# A helical minibinder for the molybdopterin synthase sulfur carrier subunit

A site made mostly of loops asks a binder to cover exposed nonpolar side chains while accommodating the backbone polar groups between them. The bacterial molybdopterin synthase sulfur carrier subunit posed this problem, with tryptophan, proline, leucine and isoleucine lying among polar residues. All structures and outcomes here came from computational prediction, not from experiment.

Target sequence: MLTSKVRLEFWMADRLGFDQPGPLILEEAVEEGESLRSLLNRLVARFSNFSEALFDPETQSLSSEVSILINNHINLSQGMDTKLQDGDKIVFLPILAGG

Starting binder, an 88-residue helical protein: MEEEEARREVERLLRRVRRRARSAGDRRGELKLDNILEMIEIFAQFVENMRREYGDDPSVERYIARMRRRFYAMVMRMLRVLERRLAA

Folding the sequences together gives this model.
């Protein structure tokens, strides 16, 4: 069929360079089977502050200061390689990942 | 029991910080508190959805418990930061 769309909610807008009390909300078109990693890489190219806010520069993986919930859950086996579907809601919370 | 204690502590601190923000006329602070409440709802829905999707899987329940501890720690930190700003 046609292009799928997902909703992104970033509950740490200040870390992304936005001076607002609420979350940054984006709606993005995604291709069939596109991974969360692919989408985030495209966003990093568009928004200058996203790389440092979302990724650990040493490991090129998700920052330990961010947790992701997809459709209010997370794919426990795939993480950033999770395939996106039309209507997915992806929520980024400033939850420390370390134990 | 640890979950209930953490939740009660968050509720007490949230009420205290909201009273201070309201008394100070800090509209931006009240908006931040509303956002924290919304994140609490998002997290509650996350837990419900994980349990609905995965049922009684013990590894999922361990993951949920770990995430809940981290979530409440985040909420407490955000509330304490806001409280310190209001006290200055």
């Amino acid at each position: 069929m046609l292009t799928s769309k997902v909703r992104l909610e970033f509950w740490m807008a200040d870390r992304l360079g936005f001076d607002q009390p609420g979350p940054l909300i984006l709606e993005e078109a995604v291709e069939e089977g596109e991974s969360l990693r692919s989408l985030l890489n495209r966003l990093v190219a568009r928004f200058s502050n996203f790389s440092e806010a979302l990724f650990d520069p040493e490991t090129q993986s998700l920052s330990s200061e961010v947790s992701i919930l997809i459709n209010n859950h997370i794919n426990l086996s795939q993480g950033m390689d999770t395939k996106l579907q039309d209507g997915d809601k992806i929520v980024f919370l400033p939850i420390l990942a370390g134990g | 029991m640890e979950e209930e204690e953490a939740r009660r502590e968050v509720e007490r601190l949230l009420r205290r910080v909201r009273r201070r923000a309201r008394s100070a006329g800090d509209r931006r602070g009240e908006l931040k508190l509303d956002n924290i409440l919304e994140m609490i709802e998002i997290f509650a829905q996350f837990v419900e959805n994980m349990r609905r999707e995965y049922g009684d899987d013990p590894s999922v329940e361990r993951y949920i418990a770990r995430m809940r501890r981290r979530f409440y720690a985040m909420v407490m930190r955000m509330l304490r930061v806001l409280e310190r700003r209001l006290a200055a």

Each mutant was made from, and compared with, the current lead, meaning the best design up to that point. All mutations were in the binder.

## Along the target's loops, from Trp11 to Leu76

The first mutant combined p.Met39Phe and p.Tyr63Phe. Met39, on the binder's second helix, had rested against target Trp11 and Leu93, and Tyr63, on the third, against target Ile74 and Leu76. Predicted binding was weaker. No reliable bound arrangement emerged, so neither the rigid ring at 39 nor the missing hydroxyl at 63 could be singled out.

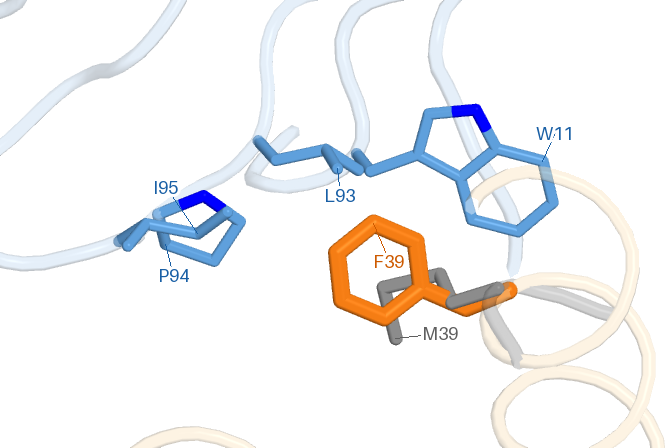
The p.Met39Phe mutation, overlaid on the earlier pose near target Trp11 and Leu93, with the old side chain gray, the new one orange and target residues blue. Here and below, any dashes link polar atoms that lie close in one sampled model; the discussion ignores those that don't recur across predictions.

Next, p.Ile42Arg and p.Phe46Tyr replaced an isoleucine touching target Trp11 and a phenylalanine touching target Leu69, Asn72 and His73. This mutant ranked lower, and its placement was uncertain. Both mutations added polar groups at largely nonpolar contacts, where shedding water may have been costly.

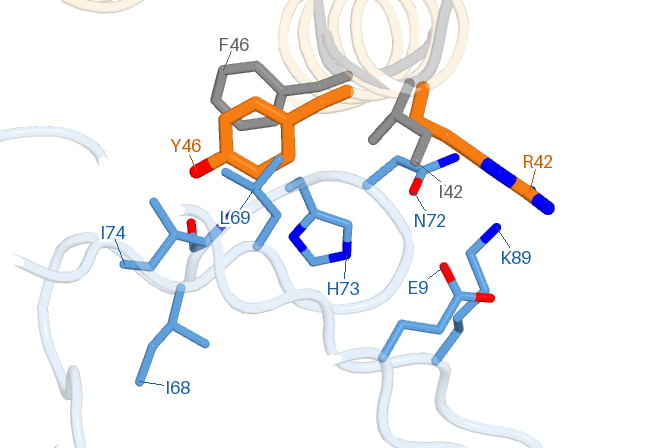
The p.Ile42Arg and p.Phe46Tyr mutations, overlaid on the earlier pose near target Leu69, Asn72 and His73.

Lys32 lay against target Pro21 and was changed alone by p.Lys32Leu. The mutation was predicted to weaken binding. Without a trustworthy pose, no particular contact could account for this, although leucine lacked both the reach and the charge of lysine.

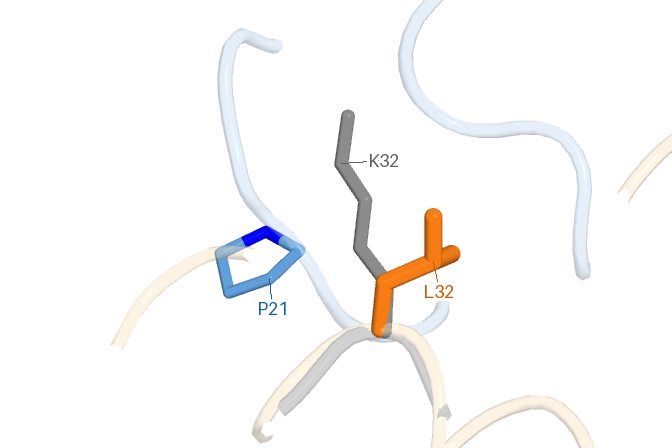
The p.Lys32Leu mutation, overlaid on the earlier pose beside target Pro21.

The pair p.Met39Gln and p.Met50Phe altered the methionine beside target Trp11 and Leu93 and another beside target His73. Predicted binding was weaker, again with no dependable pose, and the starting design remained the current lead. Position 39 may have needed a side chain both flexible and nonpolar, but neither of its replacements was tested alone.

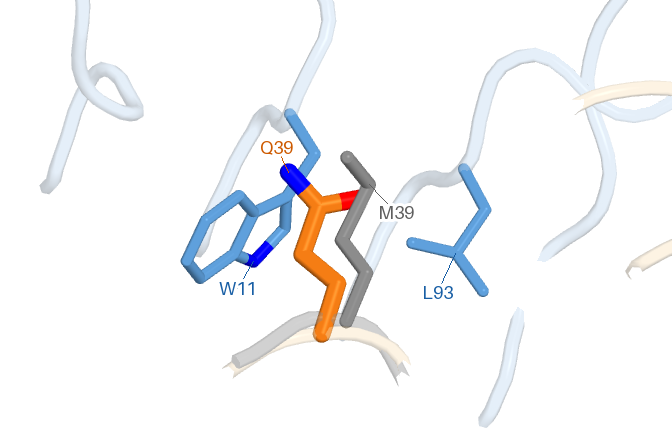
The p.Met39Gln mutation, overlaid on the earlier pose near target Trp11 and Leu93.

## Around target Pro21 and His73

In the mutant carrying p.Arg28Trp and p.Gly29Ala, the original arginine had formed a salt bridge with target Asp19, while the glycine had no consistent partner. The pair ranked higher and became the current lead. Trp28 lay against target Gln20 and Pro21, and binder Asn35 exchanged its hydrogen bond to the Pro21 backbone for contact with target Gly22. Ala29 made no lasting target contact. Aromatic rings pack well on proline and alanine favors helices more than glycine does, so either mutation could have contributed.

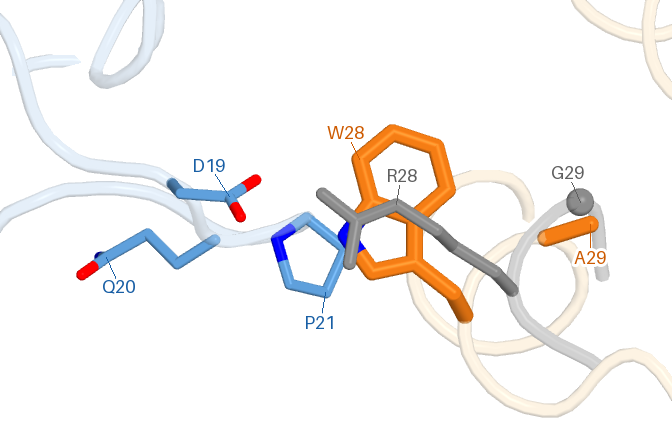
The p.Arg28Trp and p.Gly29Ala mutations, with target Asp19, Gln20 and Pro21.

The mutation p.Glu53Asp shortened a side chain that both hydrogen-bonded to and leaned on target His73. Predicted binding was stronger, and the mutation was carried forward. Asp53 kept only the hydrogen bond. Nearby, binder Tyr54 gained a hydrogen bond to the backbone of target Ile74, while binder Tyr63 lost touch with target Leu76. The shorter acid may have let this end of the helix sit more favorably against the loop.

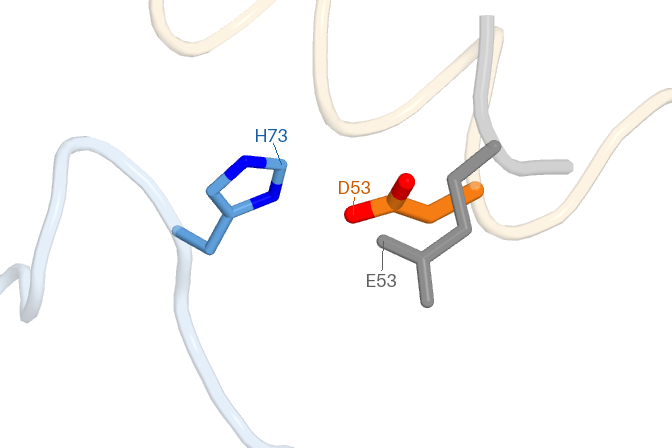
The p.Glu53Asp mutation, with target His73.

With p.Lys32Arg, the lysine beside target Pro21 became another long, basic residue. The ranking was essentially unchanged, and the current lead kept lysine. Arg32 preserved the packing and added a hydrogen bond to the Pro21 backbone, while binder Met50 reached target Ile74. These additions brought no evident net gain.

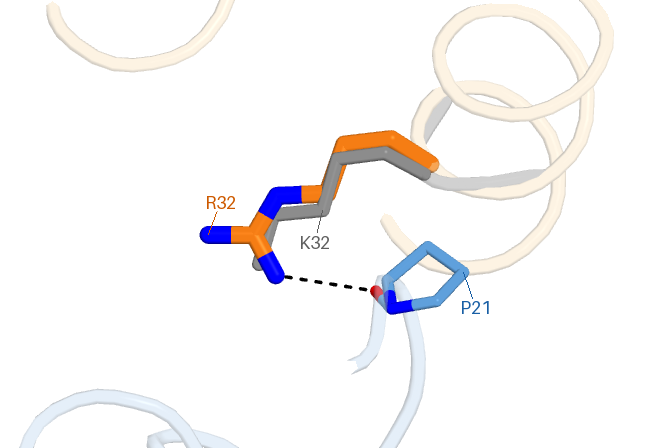
The p.Lys32Arg mutation, with target Pro21.

Asn49, which hydrogen-bonded to the backbone of target Asn72 and touched target His73, was replaced through p.Asn49His. The mutant ranked lower. His49 touched both residues but made no hydrogen bond. The bond from binder Tyr54 to target Ile74 also disappeared, as did contact between binder Phe43 and target Ile95. The ring probably could not reproduce the small amide's geometry against the backbone.

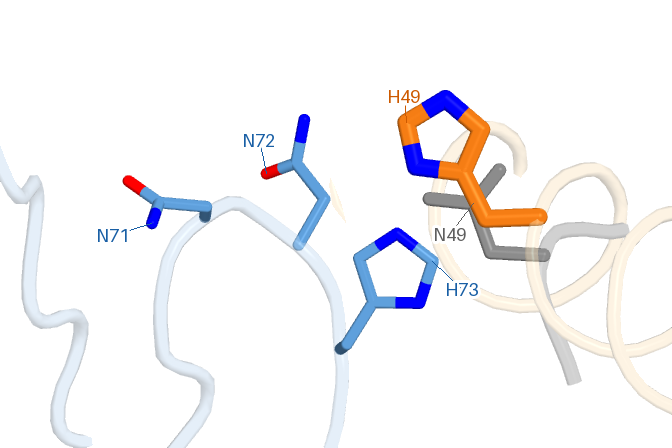
The p.Asn49His mutation, with target Asn71, Asn72 and His73.

The mutation p.Lys32Met put an uncharged, unbranched chain in place of the lysine at target Pro21. It was predicted to weaken binding. Met32 still met the proline, binder Asn35 returned from target Gly22 to its Pro21 backbone bond, and binder Met50 gained contact with target Ile74. The contacts offered no clear explanation. Since arginine was tolerated and leucine and methionine were not, a charged tip may have mattered, perhaps for solvation or attraction to the acidic target.

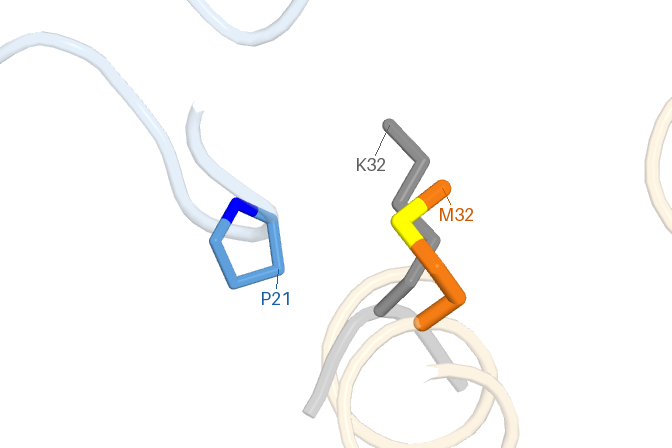
The p.Lys32Met mutation, with target Pro21.

Together, p.Trp28Arg and p.Asp53Glu restored the starting residues in place of the tryptophan on target Gln20 and Pro21 and the aspartate bonded to target His73. Predicted binding was weaker, so Trp28 and Asp53 stayed. Arg28 regained the Asp19 salt bridge and touched Pro21, and Glu53 bonded to and leaned on His73. Among other shifts, binder Arg70 and Arg77 met target Ile95 and Leu96, respectively, but binder Tyr54 lost its bond to target Ile74. That loss fitted the earlier result for Asp53 and left the separate value of Trp28 unresolved.

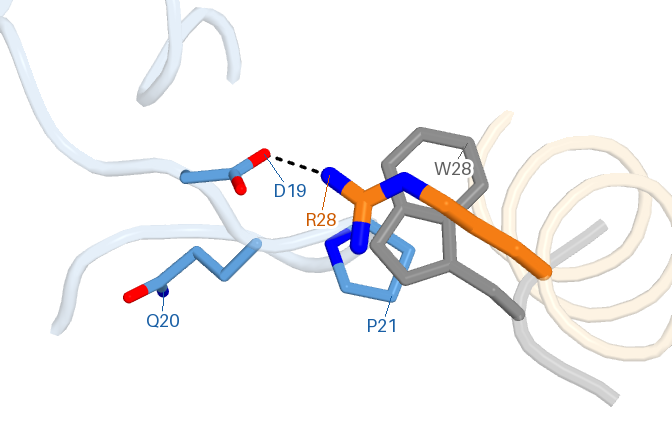
The p.Trp28Arg mutation, with target Asp19, Gln20 and Pro21.

## From target Leu69 to Pro21 and the C-terminal tail

Phe46, by then in contact with target Leu69 and Ile74, was changed by p.Phe46Met. This mutant ranked higher and took over as the current lead. Met46 kept both partners, and binder Tyr63 shifted from target Ile74 to Leu76. A flexible nonpolar chain probably fitted these branched residues more easily than a rigid ring.

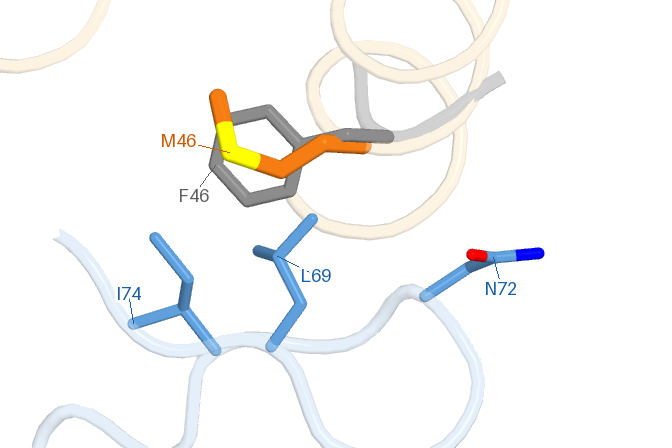
The p.Phe46Met mutation, with target Leu69, Asn72 and Ile74.

The mutations p.Asn35Ser and p.Met74Tyr came together. Asn35 had touched target Trp11 and Gly22, and Met74, on the third helix, had touched target Pro94. Predicted binding was stronger, and both were retained. Ser35 hydrogen-bonded to the backbone of target Pro21, while Tyr74 spread across target Pro94, Ile95 and Leu96. A compact donor at the loop and broader coverage of the nonpolar tail were both plausible gains, but their shares could not be separated.

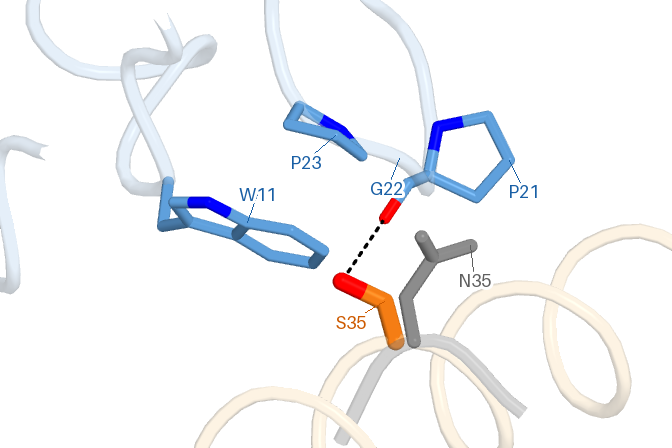
The p.Asn35Ser mutation, with target Trp11, Pro21, Gly22 and Pro23.

Another mutant paired p.Ser35Gln with p.Arg70Leu. The serine had bonded to the target Pro21 backbone, and the arginine had lain along target Ile95, Leu96 and Gly98, with a main-chain hydrogen bond to Leu96. The combination was predicted to weaken binding. Gln35 bonded instead to the backbone of target Trp11 and touched Trp11 and Gly22. Leu70 preserved the main-chain bond and most of the packing but no longer reached Gly98. Either the redirected bond or the shorter reach could have been responsible.

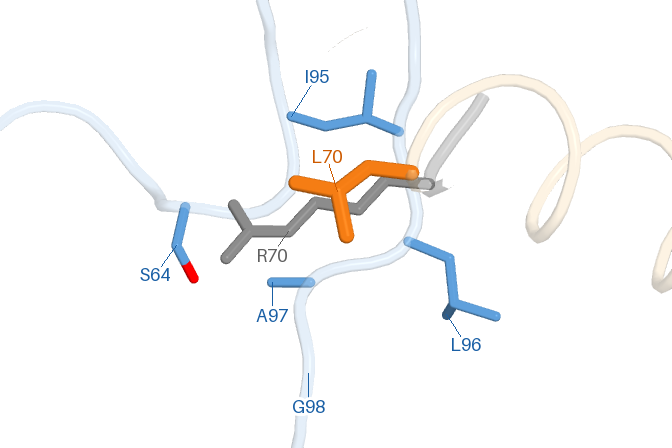
The p.Arg70Leu mutation, with target Ile95, Leu96, Ala97 and Gly98.

Both residues changed by p.Leu31Ala and p.Lys32Leu had rested on target Pro21. The mutant ranked lower. Ala31 and Leu32 still touched the proline, but binder Tyr74 lost contact with target Leu96. Because Leu32 alone had ranked lower in an earlier background, this result said little about Ala31.

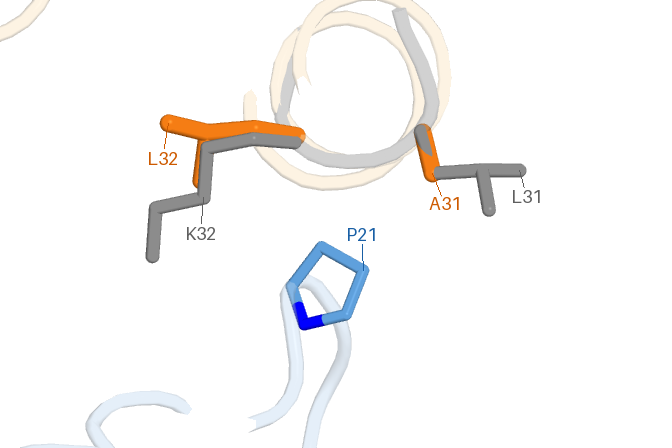
The p.Leu31Ala and p.Lys32Leu mutations, with target Pro21.

With p.Leu31Tyr and p.Glu38Asn, the leucine on target Pro21 was enlarged and the glutamate on target Trp11 was shortened and neutralized. Predicted binding stayed about level, and neither mutation was adopted. Each new residue kept its predecessor's partner, suggesting tolerant positions, although opposing effects could have canceled.

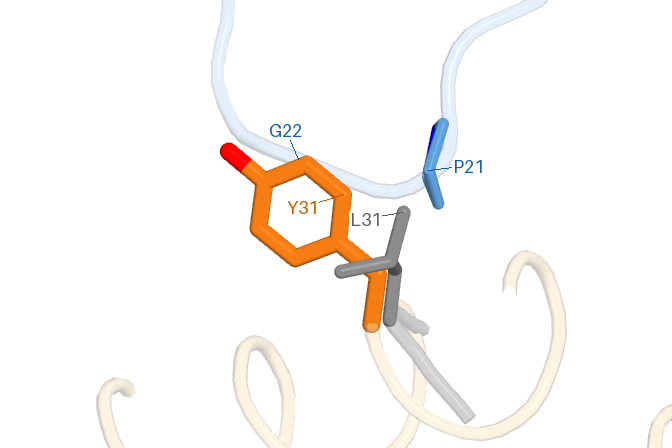
The p.Leu31Tyr mutation, with target Pro21 and Gly22.

The mutation p.Phe71His replaced a binder ring that lay against target Ile95 with a smaller, more polar one. The mutant ranked much as the current lead did, and phenylalanine was kept. His71 only grazed Ile95, so this contact was probably dispensable while binder Met67, Arg70 and Tyr74 also covered that residue.

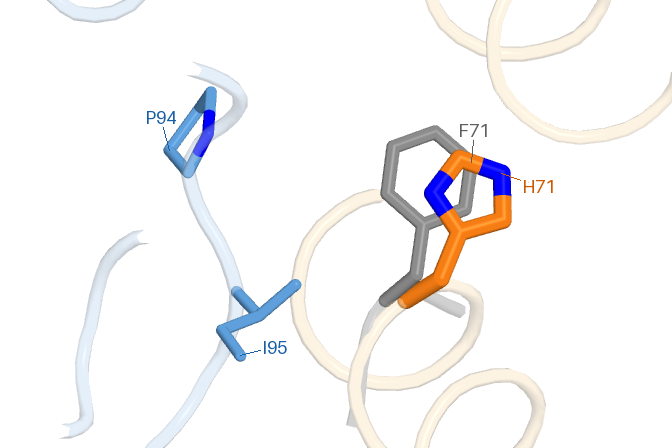
The p.Phe71His mutation, with target Pro94 and Ile95.

## The complete interface

The best design carried p.Arg28Trp, p.Gly29Ala, p.Asn35Ser, p.Phe46Met, p.Glu53Asp and p.Met74Tyr. It ranked far higher than the starting binder, and its interface was predicted with confidence.

Final binder: MEEEEARREVERLLRRVRRRARSAGDRWAELKLDSILEMIEIFAQMVENMRRDYGDDPSVERYIARMRRRFYAYVMRMLRVLERRLAA

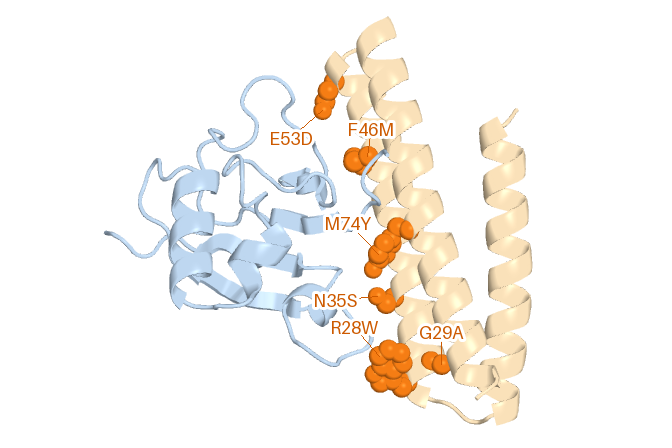
The final complex, with the target pale blue, the binder pale orange and side chains that differ from the start as orange spheres.

## What the predictions favored at this target

The predictions favored nonpolar coverage of the target's hydrophobic residues, flanked by well-placed hydrogen bonds. At the center, binder Met39 and Ile42 covered target Trp11 and Leu93, and flexible Met46 suited target Leu69 and Ile74 better than phenylalanine. Binder Met50 and Tyr63 covered target Leu76. At the target's tail, the favored design had a broad aromatic at binder position 74 and a long arginine at 70.

Short polar side chains were preferred at the target's Asn72–His73 loop: binder Asn49 for the backbone and Asp53 for the histidine, with Tyr54 bonding to the backbone just beyond. Around target Pro21, the best combination was binder Trp28, a small donor at 35 and a basic residue at 32. Binder positions 31, 38 and 71 appeared more permissive.

The clearest choices to avoid were leucine or methionine at 32, histidine at 49 and glutamate at 53. Polar replacements at 39, 42 and 46, and phenylalanine at 39, were also disfavored, though only in paired mutants. An added hydrogen bond or salt bridge did not by itself ensure stronger predicted binding.